The binder covered a surface of the ribosomal silencing factor RsfS where exposed β-strands met short helices and loops, a mainly hydrophobic patch bordered by charged side chains. It was a helical minibinder of 81 residues, with its second helix lying across the patch and its first and third along the margins. All structures and binding effects described here were predicted from modelled interfaces rather than measured.

Target sequence: MSKLRYGIIILILTSSGDSKPLENIDIARRIADIASEKQASDIIVTDVRGLSSITDYQVVLSADNTRLARAILDEVTERLKKEGQRPLHSEGIGPDQEWLIVDYGPVMMHVFTPEKRALFDFDRLWPAAKTVLALQ

Starting binder: MSELLEKVEEAIEDLKEIKERMEKRGGPSRIGIMQVLAYIVVFIEFLEEVEDVEEEEKEEIKEKLEEERELLDELVDKILQ

In silico complex, binder last:
């Protein structure tokens, strides 16, 4: 296995994009607010504009169990829908859906159980990204 | 089963699920690309960690890492085509 190949792939997928709108941060902050009200923990919003071709903001949060994770996802999507924001797509991964992802386009929300979250280090993926918001 | 072996096997199962979804869809989604990217970072970490594992377990873990690598390579090829 060549680490160079994966280094190139990471660079391609994390290279500067053309995403520019500052107003999309309001969507990310809104997700964080709703998730916090719904008992999510360790909520982090990261600005990846110019560092990712996939999205502009990452919202990452923890839920103590998969039932709570689903409840948070459902509450966020329902309330954002009433505010005119519909997801493009959502998926879960794992036998108990320990990682739920919602793609709003310029914002991507990740809901993890704590054990699943600990597997990943999103800071390693975008080391130059700035934390916009951090809530316990 | 060692903690690293369990993590590698979990990654393999998730990557198989991602592959199945990508095949049904006829291509990668933005969610699928993000998931693969996240698991590439994790795989690099696994490669670093396996060198510190007890010698008795290294061969089994390295065999699973080769399986994970093949899945990752396949998914990356789909993303980049």
């Amino acid at each position: 296995m060549s680490k160079l190949r994966y280094g190139i792939i990471i660079l391609i997928l994390t290279s500067s994009g053309d995403s520019k709108p500052l107003e999309n941060i309001d969507i990310a902050r809104r997700i964080a607010d709703i998730a916090s009200e719904k008992q999510a923990s360790d909520i982090i919003v990261t600005d990846v504009r110019g560092l990712s071709s996939i999205t502009d903001y990452q919202v990452v949060l923890s839920a103590d169990n998969t039932r709570l994770a689903r409840a948070i996802l459902d509450e966020v999507t329902e309330r954002l829908k009433k505010e005119g924001q519909r997801p493009l797509h959502s998926e879960g991964i794992g036998p108990d859906q320990e990682w739920l992802i919602v793609d709003y386009g310029p914002v991507m929300m990740h809901v993890f159980t704590p054990e699943k979250r600990a597997l990943f280090d999103f800071d390693r993926l975008w080391p130059a990204a700035k934390t916009v918001l951090a809530l316990q | 089963m060692s903690e690293l072996l369990e993590k590698v096997e979990e990654a393999i199962e998730d990557l198989k699920e991602i592959k199945e979804r990508m095949e049904k869809r006829g291509g990668p989604s933005r969610i699928g690309i993000m998931q693969v990217l996240a698991y590439i970072v994790v795989f690099i970490e696994f490669l670093e960690e396996v060198e510190d594992v007890e010698e008795e377990e290294k061969e089994e873990i390295k065999e699973k890492l080769e399986e994970e690598r093949e899945l990752l390579d396949e998914l990356v090829d789909k993303i980049l085509q």

Each round altered the incumbent, the best design up to that point, and was judged against it.

The first round combined E17→Q, I31→H, R69→Q and D73→F, which made the binder a far poorer predicted partner for RsfS. On the second helix, H31 formed hydrogen bonds to target H89 and E91 but gave up the isoleucine's contacts with I101 and D103. On the third, F73 lost the aspartate's salt bridge to target R5 and hydrogen bond to Y6. Q17 kept the old contacts, while Q69 had no lasting partner. No single substitution could be blamed.

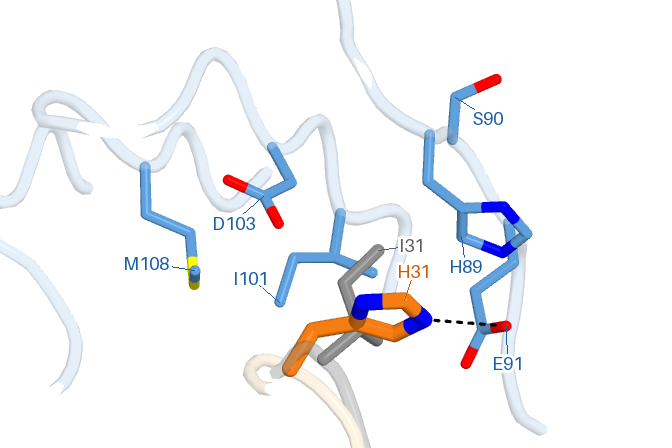
Binder I31→H near target H89, E91 and I101, with the old side chain gray, the new one orange and target residues blue. These views use one predicted model apiece and draw its polar contacts as dashes; some don't hold up in repeat predictions, and the text doesn't count them.

R69→E alone left a weaker predicted binder. The arginine had only grazed target Y6, and the glutamate made no stable contact. A salt bridge from binder E48 to target R124 also disappeared, so the cost may have been indirect.

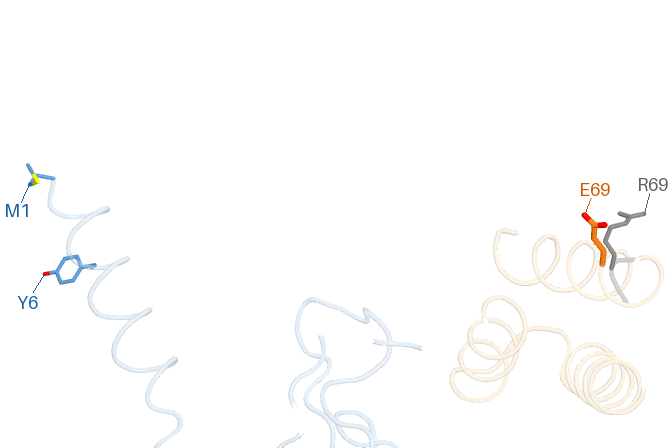
Binder R69→E with target M1 and Y6.

Carrying Y39→I, the design was impaired in computed binding. This second-helix tyrosine had hydrogen-bonded to target K116 and rested against L119 and F120. Isoleucine retained only F120, suggesting that the position benefited from a ring's reach and perhaps from the hydroxyl.

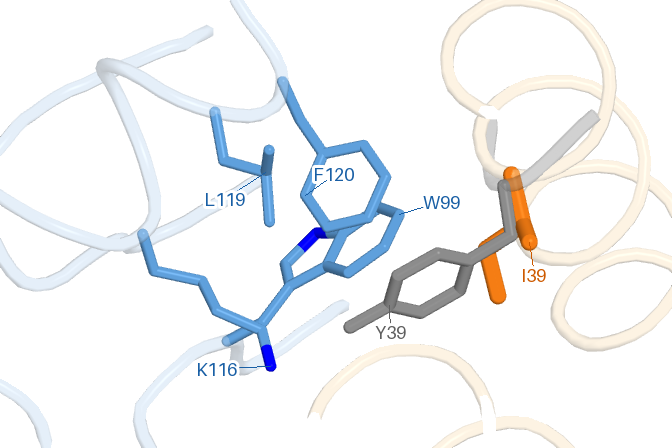
Binder Y39→I with target K116, L119 and F120.

For L37→I, also on the second helix, predicted affinity declined. Leucine had touched target I10, L13 and L125, whereas its isomer reached only L13, and binder E48 again lost its salt bridge. Both side chains are hydrophobic, so the position of the branch probably mattered.

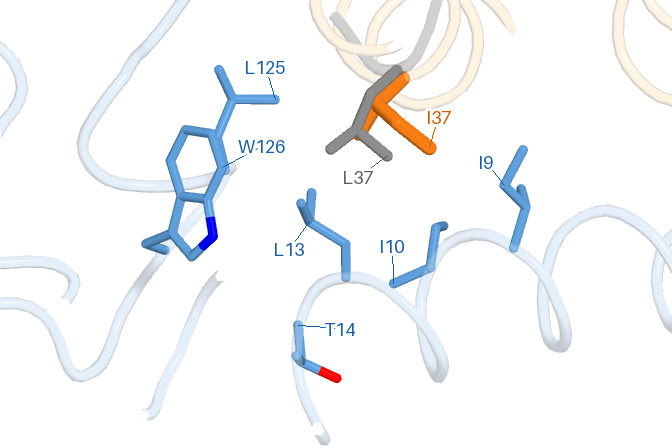
Binder L37→I with target I10, L13 and L125.

The verdict on V76→D was much worse expected binding. The third-helix valine had leaned on target I9, while aspartate merely brushed S53. Bringing a charge to a nonpolar margin may have been costly, since a carboxylate gives up its water reluctantly.

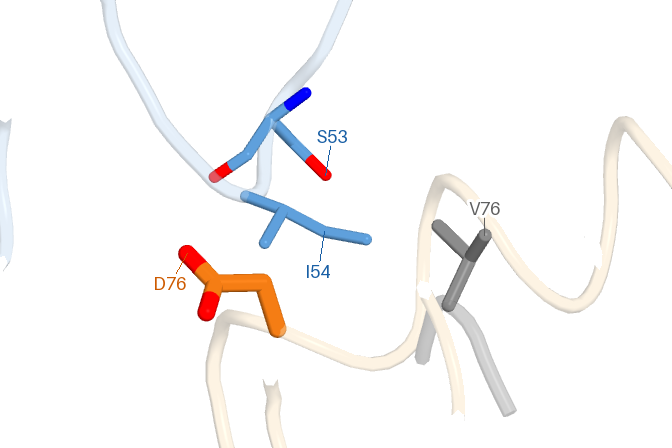
Binder V76→D near target S53 and I54, with the old binder superimposed on the new pose.

Relative to the incumbent, Q35→M made a better predicted binder. Glutamine, in the middle of the second helix, had lain against W99 and I101 on the target's strands. Methionine kept both and added I93, and binder S29 gained a hydrogen bond to target E91. A flexible nonpolar chain plausibly suited this greasy surface better than an amide did. This design became the incumbent.

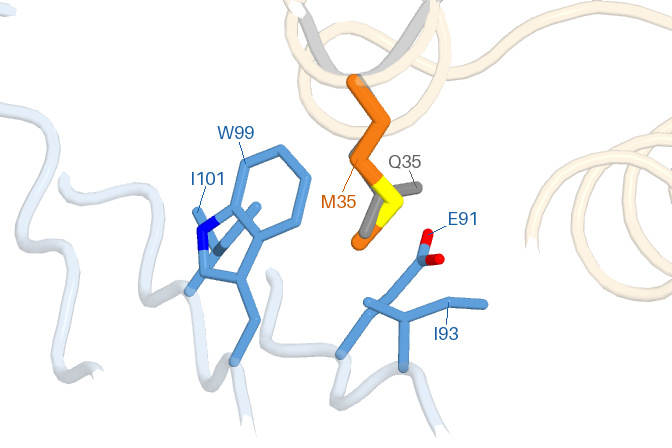
Binder Q35→M with target I93, W99 and I101.

Together, R30→K, I40→L, L72→I and V76→P left the binder far weaker in the prediction. K30 preserved the salt bridge to target D103, and positions 40 and 72 had no persistent target contact before or after. P76 reached target I54, but proline lacks the backbone NH that a helix needs. Strain in the third helix was therefore a possible, though untested, cause.

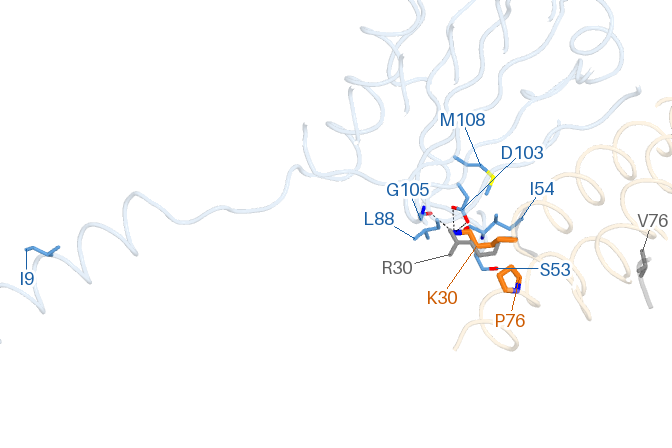
Binder R30→K and V76→P with target I54, D103 and G105.

With R30→I alone, modelled binding was severely impaired. Near the start of the second helix, arginine had paired with target D103, hydrogen-bonded to the G105 backbone and lain along I54. Isoleucine made only glancing contacts, and binder I33 also lost touch with I54. The site appeared to need a long, positively charged side chain.

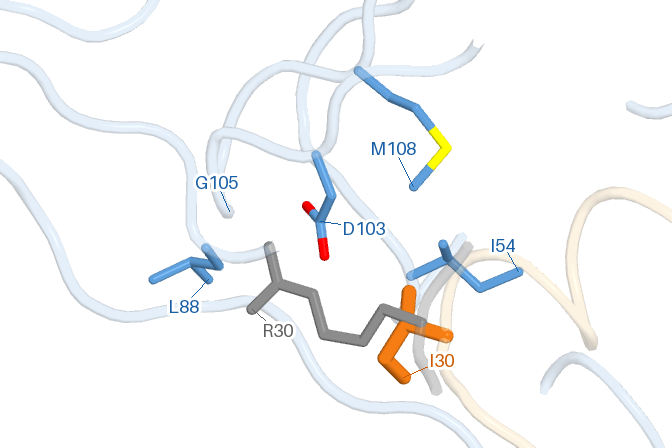
Binder R30→I with target I54, D103 and G105.

For F43→W, predicted affinity hardly departed from the incumbent's. The larger ring reached target Y6, which the phenylalanine did not consistently touch in this design. An added contact at the periphery was apparently too little to matter, and F43 stayed.

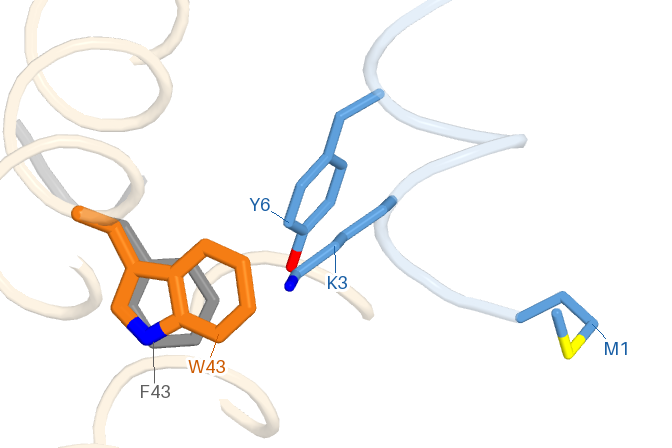
Binder F43→W with target M1, K3 and Y6.

V41→T likewise came out as little change in expected binding. This second-helix valine had touched target R124 and L125, and threonine kept L125. Their similar shapes probably explained the tolerance for a hydroxyl, but valine was retained.

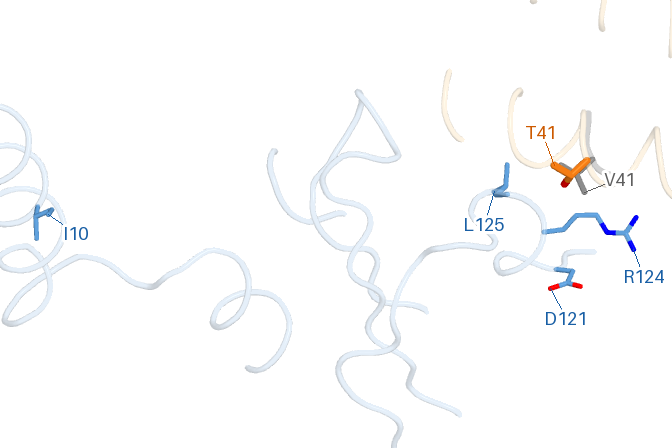
Binder V41→T with target R124 and L125.

The combination of K7→G, R21→Q, L47→F and E48→I made a poorer predicted binder. On the first helix, G7 lost most of the lysine's contact with target L119, and Q21 kept a hydrogen bond to the G92 backbone but lost the salt bridge to E91. I48 could not pair with target R124, and position 47 remained away from the target. The effects of lost charge pairs and of a helix-loosening glycine could not be separated.

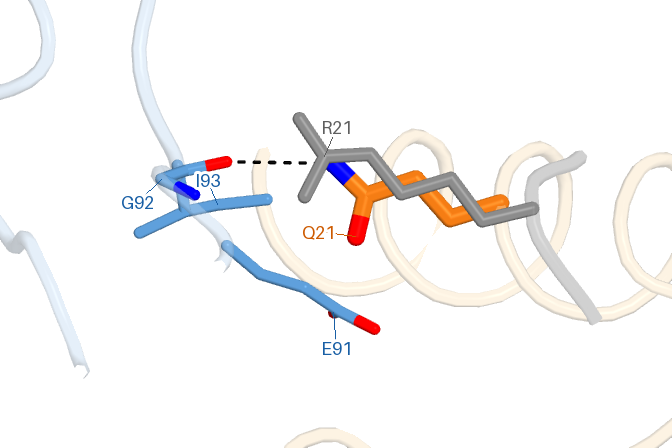
Binder R21→Q with target E91, G92 and I93.

V76→N left a roughly equal binder in the model and was not kept. Neither side chain held a lasting target contact. Tolerance of a neutral amide suggested that aspartate's earlier penalty came from its charge, although that round had begun from a different incumbent, in which valine still touched target I9.

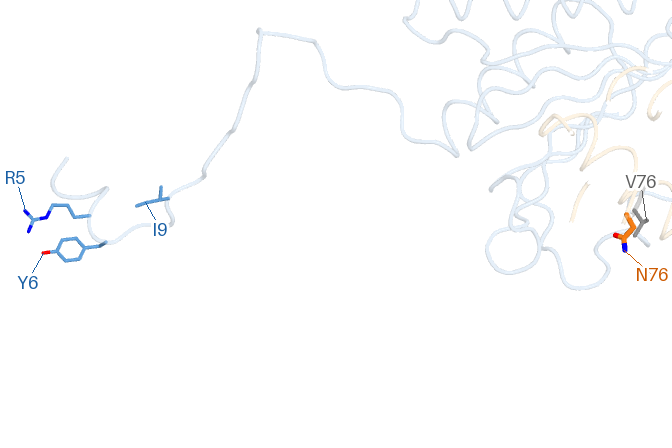
Binder V76→N with target R5, Y6 and I9.

Carrying E17→G, the binder was impaired in predicted binding. The first-helix glutamate had rested against target I93, and glycine offered nothing in its place. Both the missing side chain and glycine's low helix propensity could have contributed.

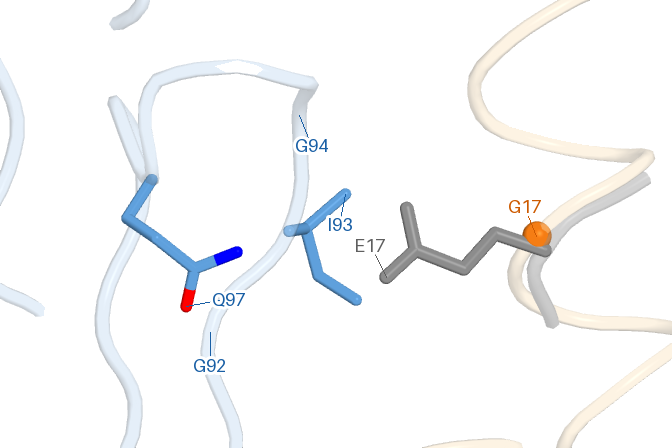
Binder E17→G with target I93 and G94.

The next round joined E17→Q, I31→V, A38→L and E54→P, and computed affinity improved. Alanine at position 38 of the second helix had touched only target F120, whereas leucine extended to W99, F122 and L125 as well. Q17 exchanged contact with target I93 for a hydrogen bond to the G94 backbone, V31 kept most of the isoleucine's strand contacts, and P54 sat in a binder loop clear of the target. Better filling of the hydrophobic patch by L38 was an attractive explanation, but no variant isolated it. All four substitutions passed into the new incumbent.

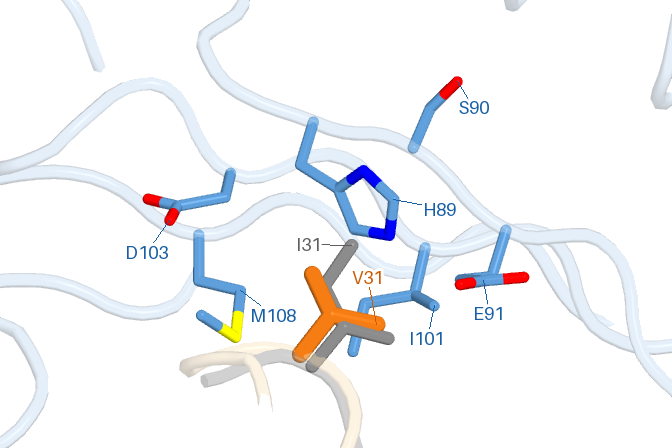
Binder I31→V with target H89, E91, I101 and D103.

The outcome of R21→P was little predicted change. Proline touched target E91 but lost the arginine's salt bridge and its hydrogen bond to the G92 backbone. New contacts, from binder I18 to target I93 and from binder R25 to target H89, may have compensated. Arginine stayed, although its polar contacts looked dispensable.

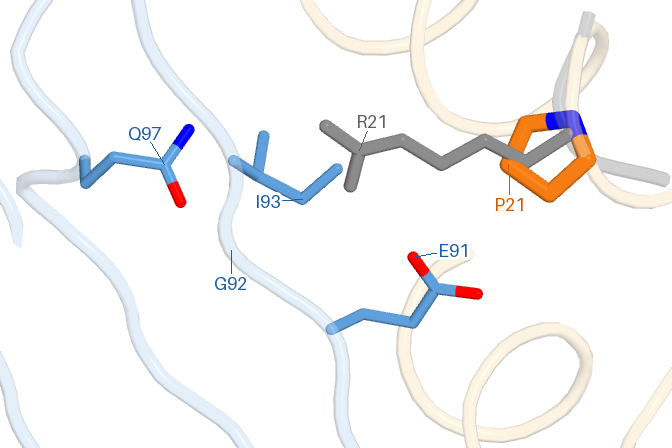
Binder R21→P with target E91, G92 and I93.

Relative to the incumbent, V42→T gave an approximately equivalent binder in the prediction. On the second helix, valine's nonpolar contact with target F120 gave way to a hydrogen bond with the L119 backbone. The trade seemed even, and it was not adopted.

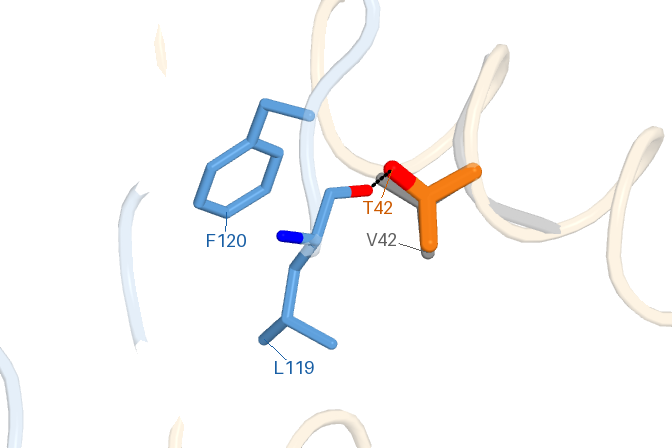
Binder V42→T near target L119 and F120, with the old binder superimposed on the new pose.

Finally, M34→Y, M35→W, Y39→F and V41→D together left a much weaker predicted binder, in a shifted pose. Y34 formed hydrogen bonds to target Q58 and H110 but lost W126, W35 added target G92, and F39 kept the tyrosine's contacts with W99 and F120. D41 lost target R124 and scarcely reached L125. Binder V31 and I33 also lost contacts. Crowding by the larger rings or a charge beside target L125 could have been responsible.

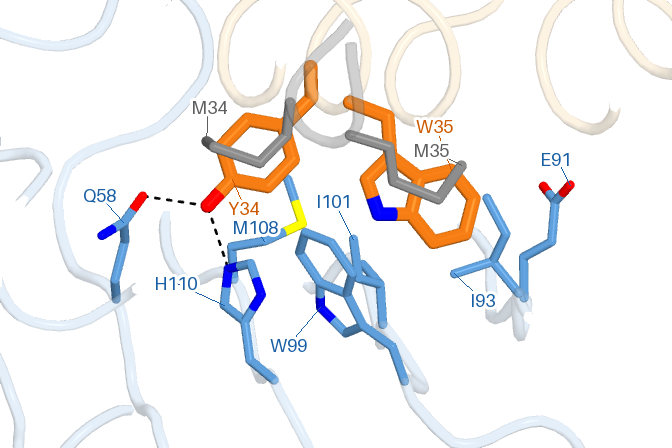
Binder M34→Y and M35→W with target Q58, W99, I101 and H110.

The best design overall carried Q35→M together with E17→Q, I31→V, A38→L and E54→P. It was predicted to bind better than the starting design, through a confidently modelled interface.

Final binder: MSELLEKVEEAIEDLKQIKERMEKRGGPSRVGIMMVLLYIVVFIEFLEEVEDVPEEEKEEIKEKLEEERELLDELVDKILQ

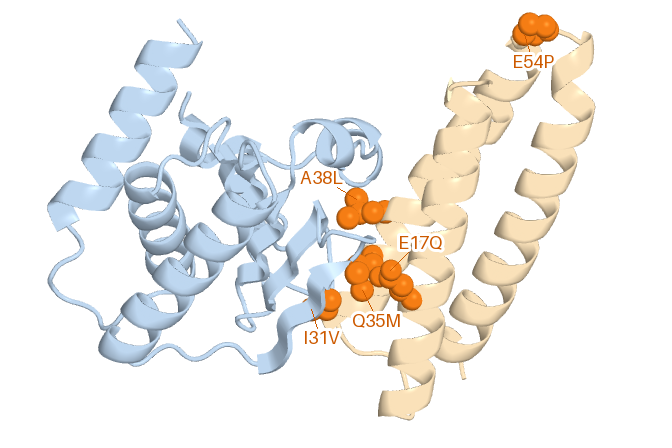
The final complex, with the target pale blue, the binder pale orange and side chains that differ from the start shown as orange spheres.

The predictions favored a binder whose second helix laid nonpolar side chains over the target's strands and the patch around F120. Binder V31, M34, M35 and L38 formed this core, with the clearest evidence for methionine at 35, against target I93, W99 and I101. Position 30 called for a long positive side chain beside target D103, 37 preferred leucine to isoleucine, and 39 preferred tyrosine to isoleucine. Positions 41 and 42 accepted valine or threonine, while 17 did better with a side chain near target I93 and G94. At the rim, binder E10 and D14 paired with target K116, and binder E45 and E48 with target R124, although these pairs were never tested singly.

The predictions argued against isoleucine at 30, glycine at 17, and negative charge at 69 or 76. Large rings at 34 and 35, aspartate at 41, histidine at 31 and proline at 76 were also suspect, though each was tried only alongside other substitutions.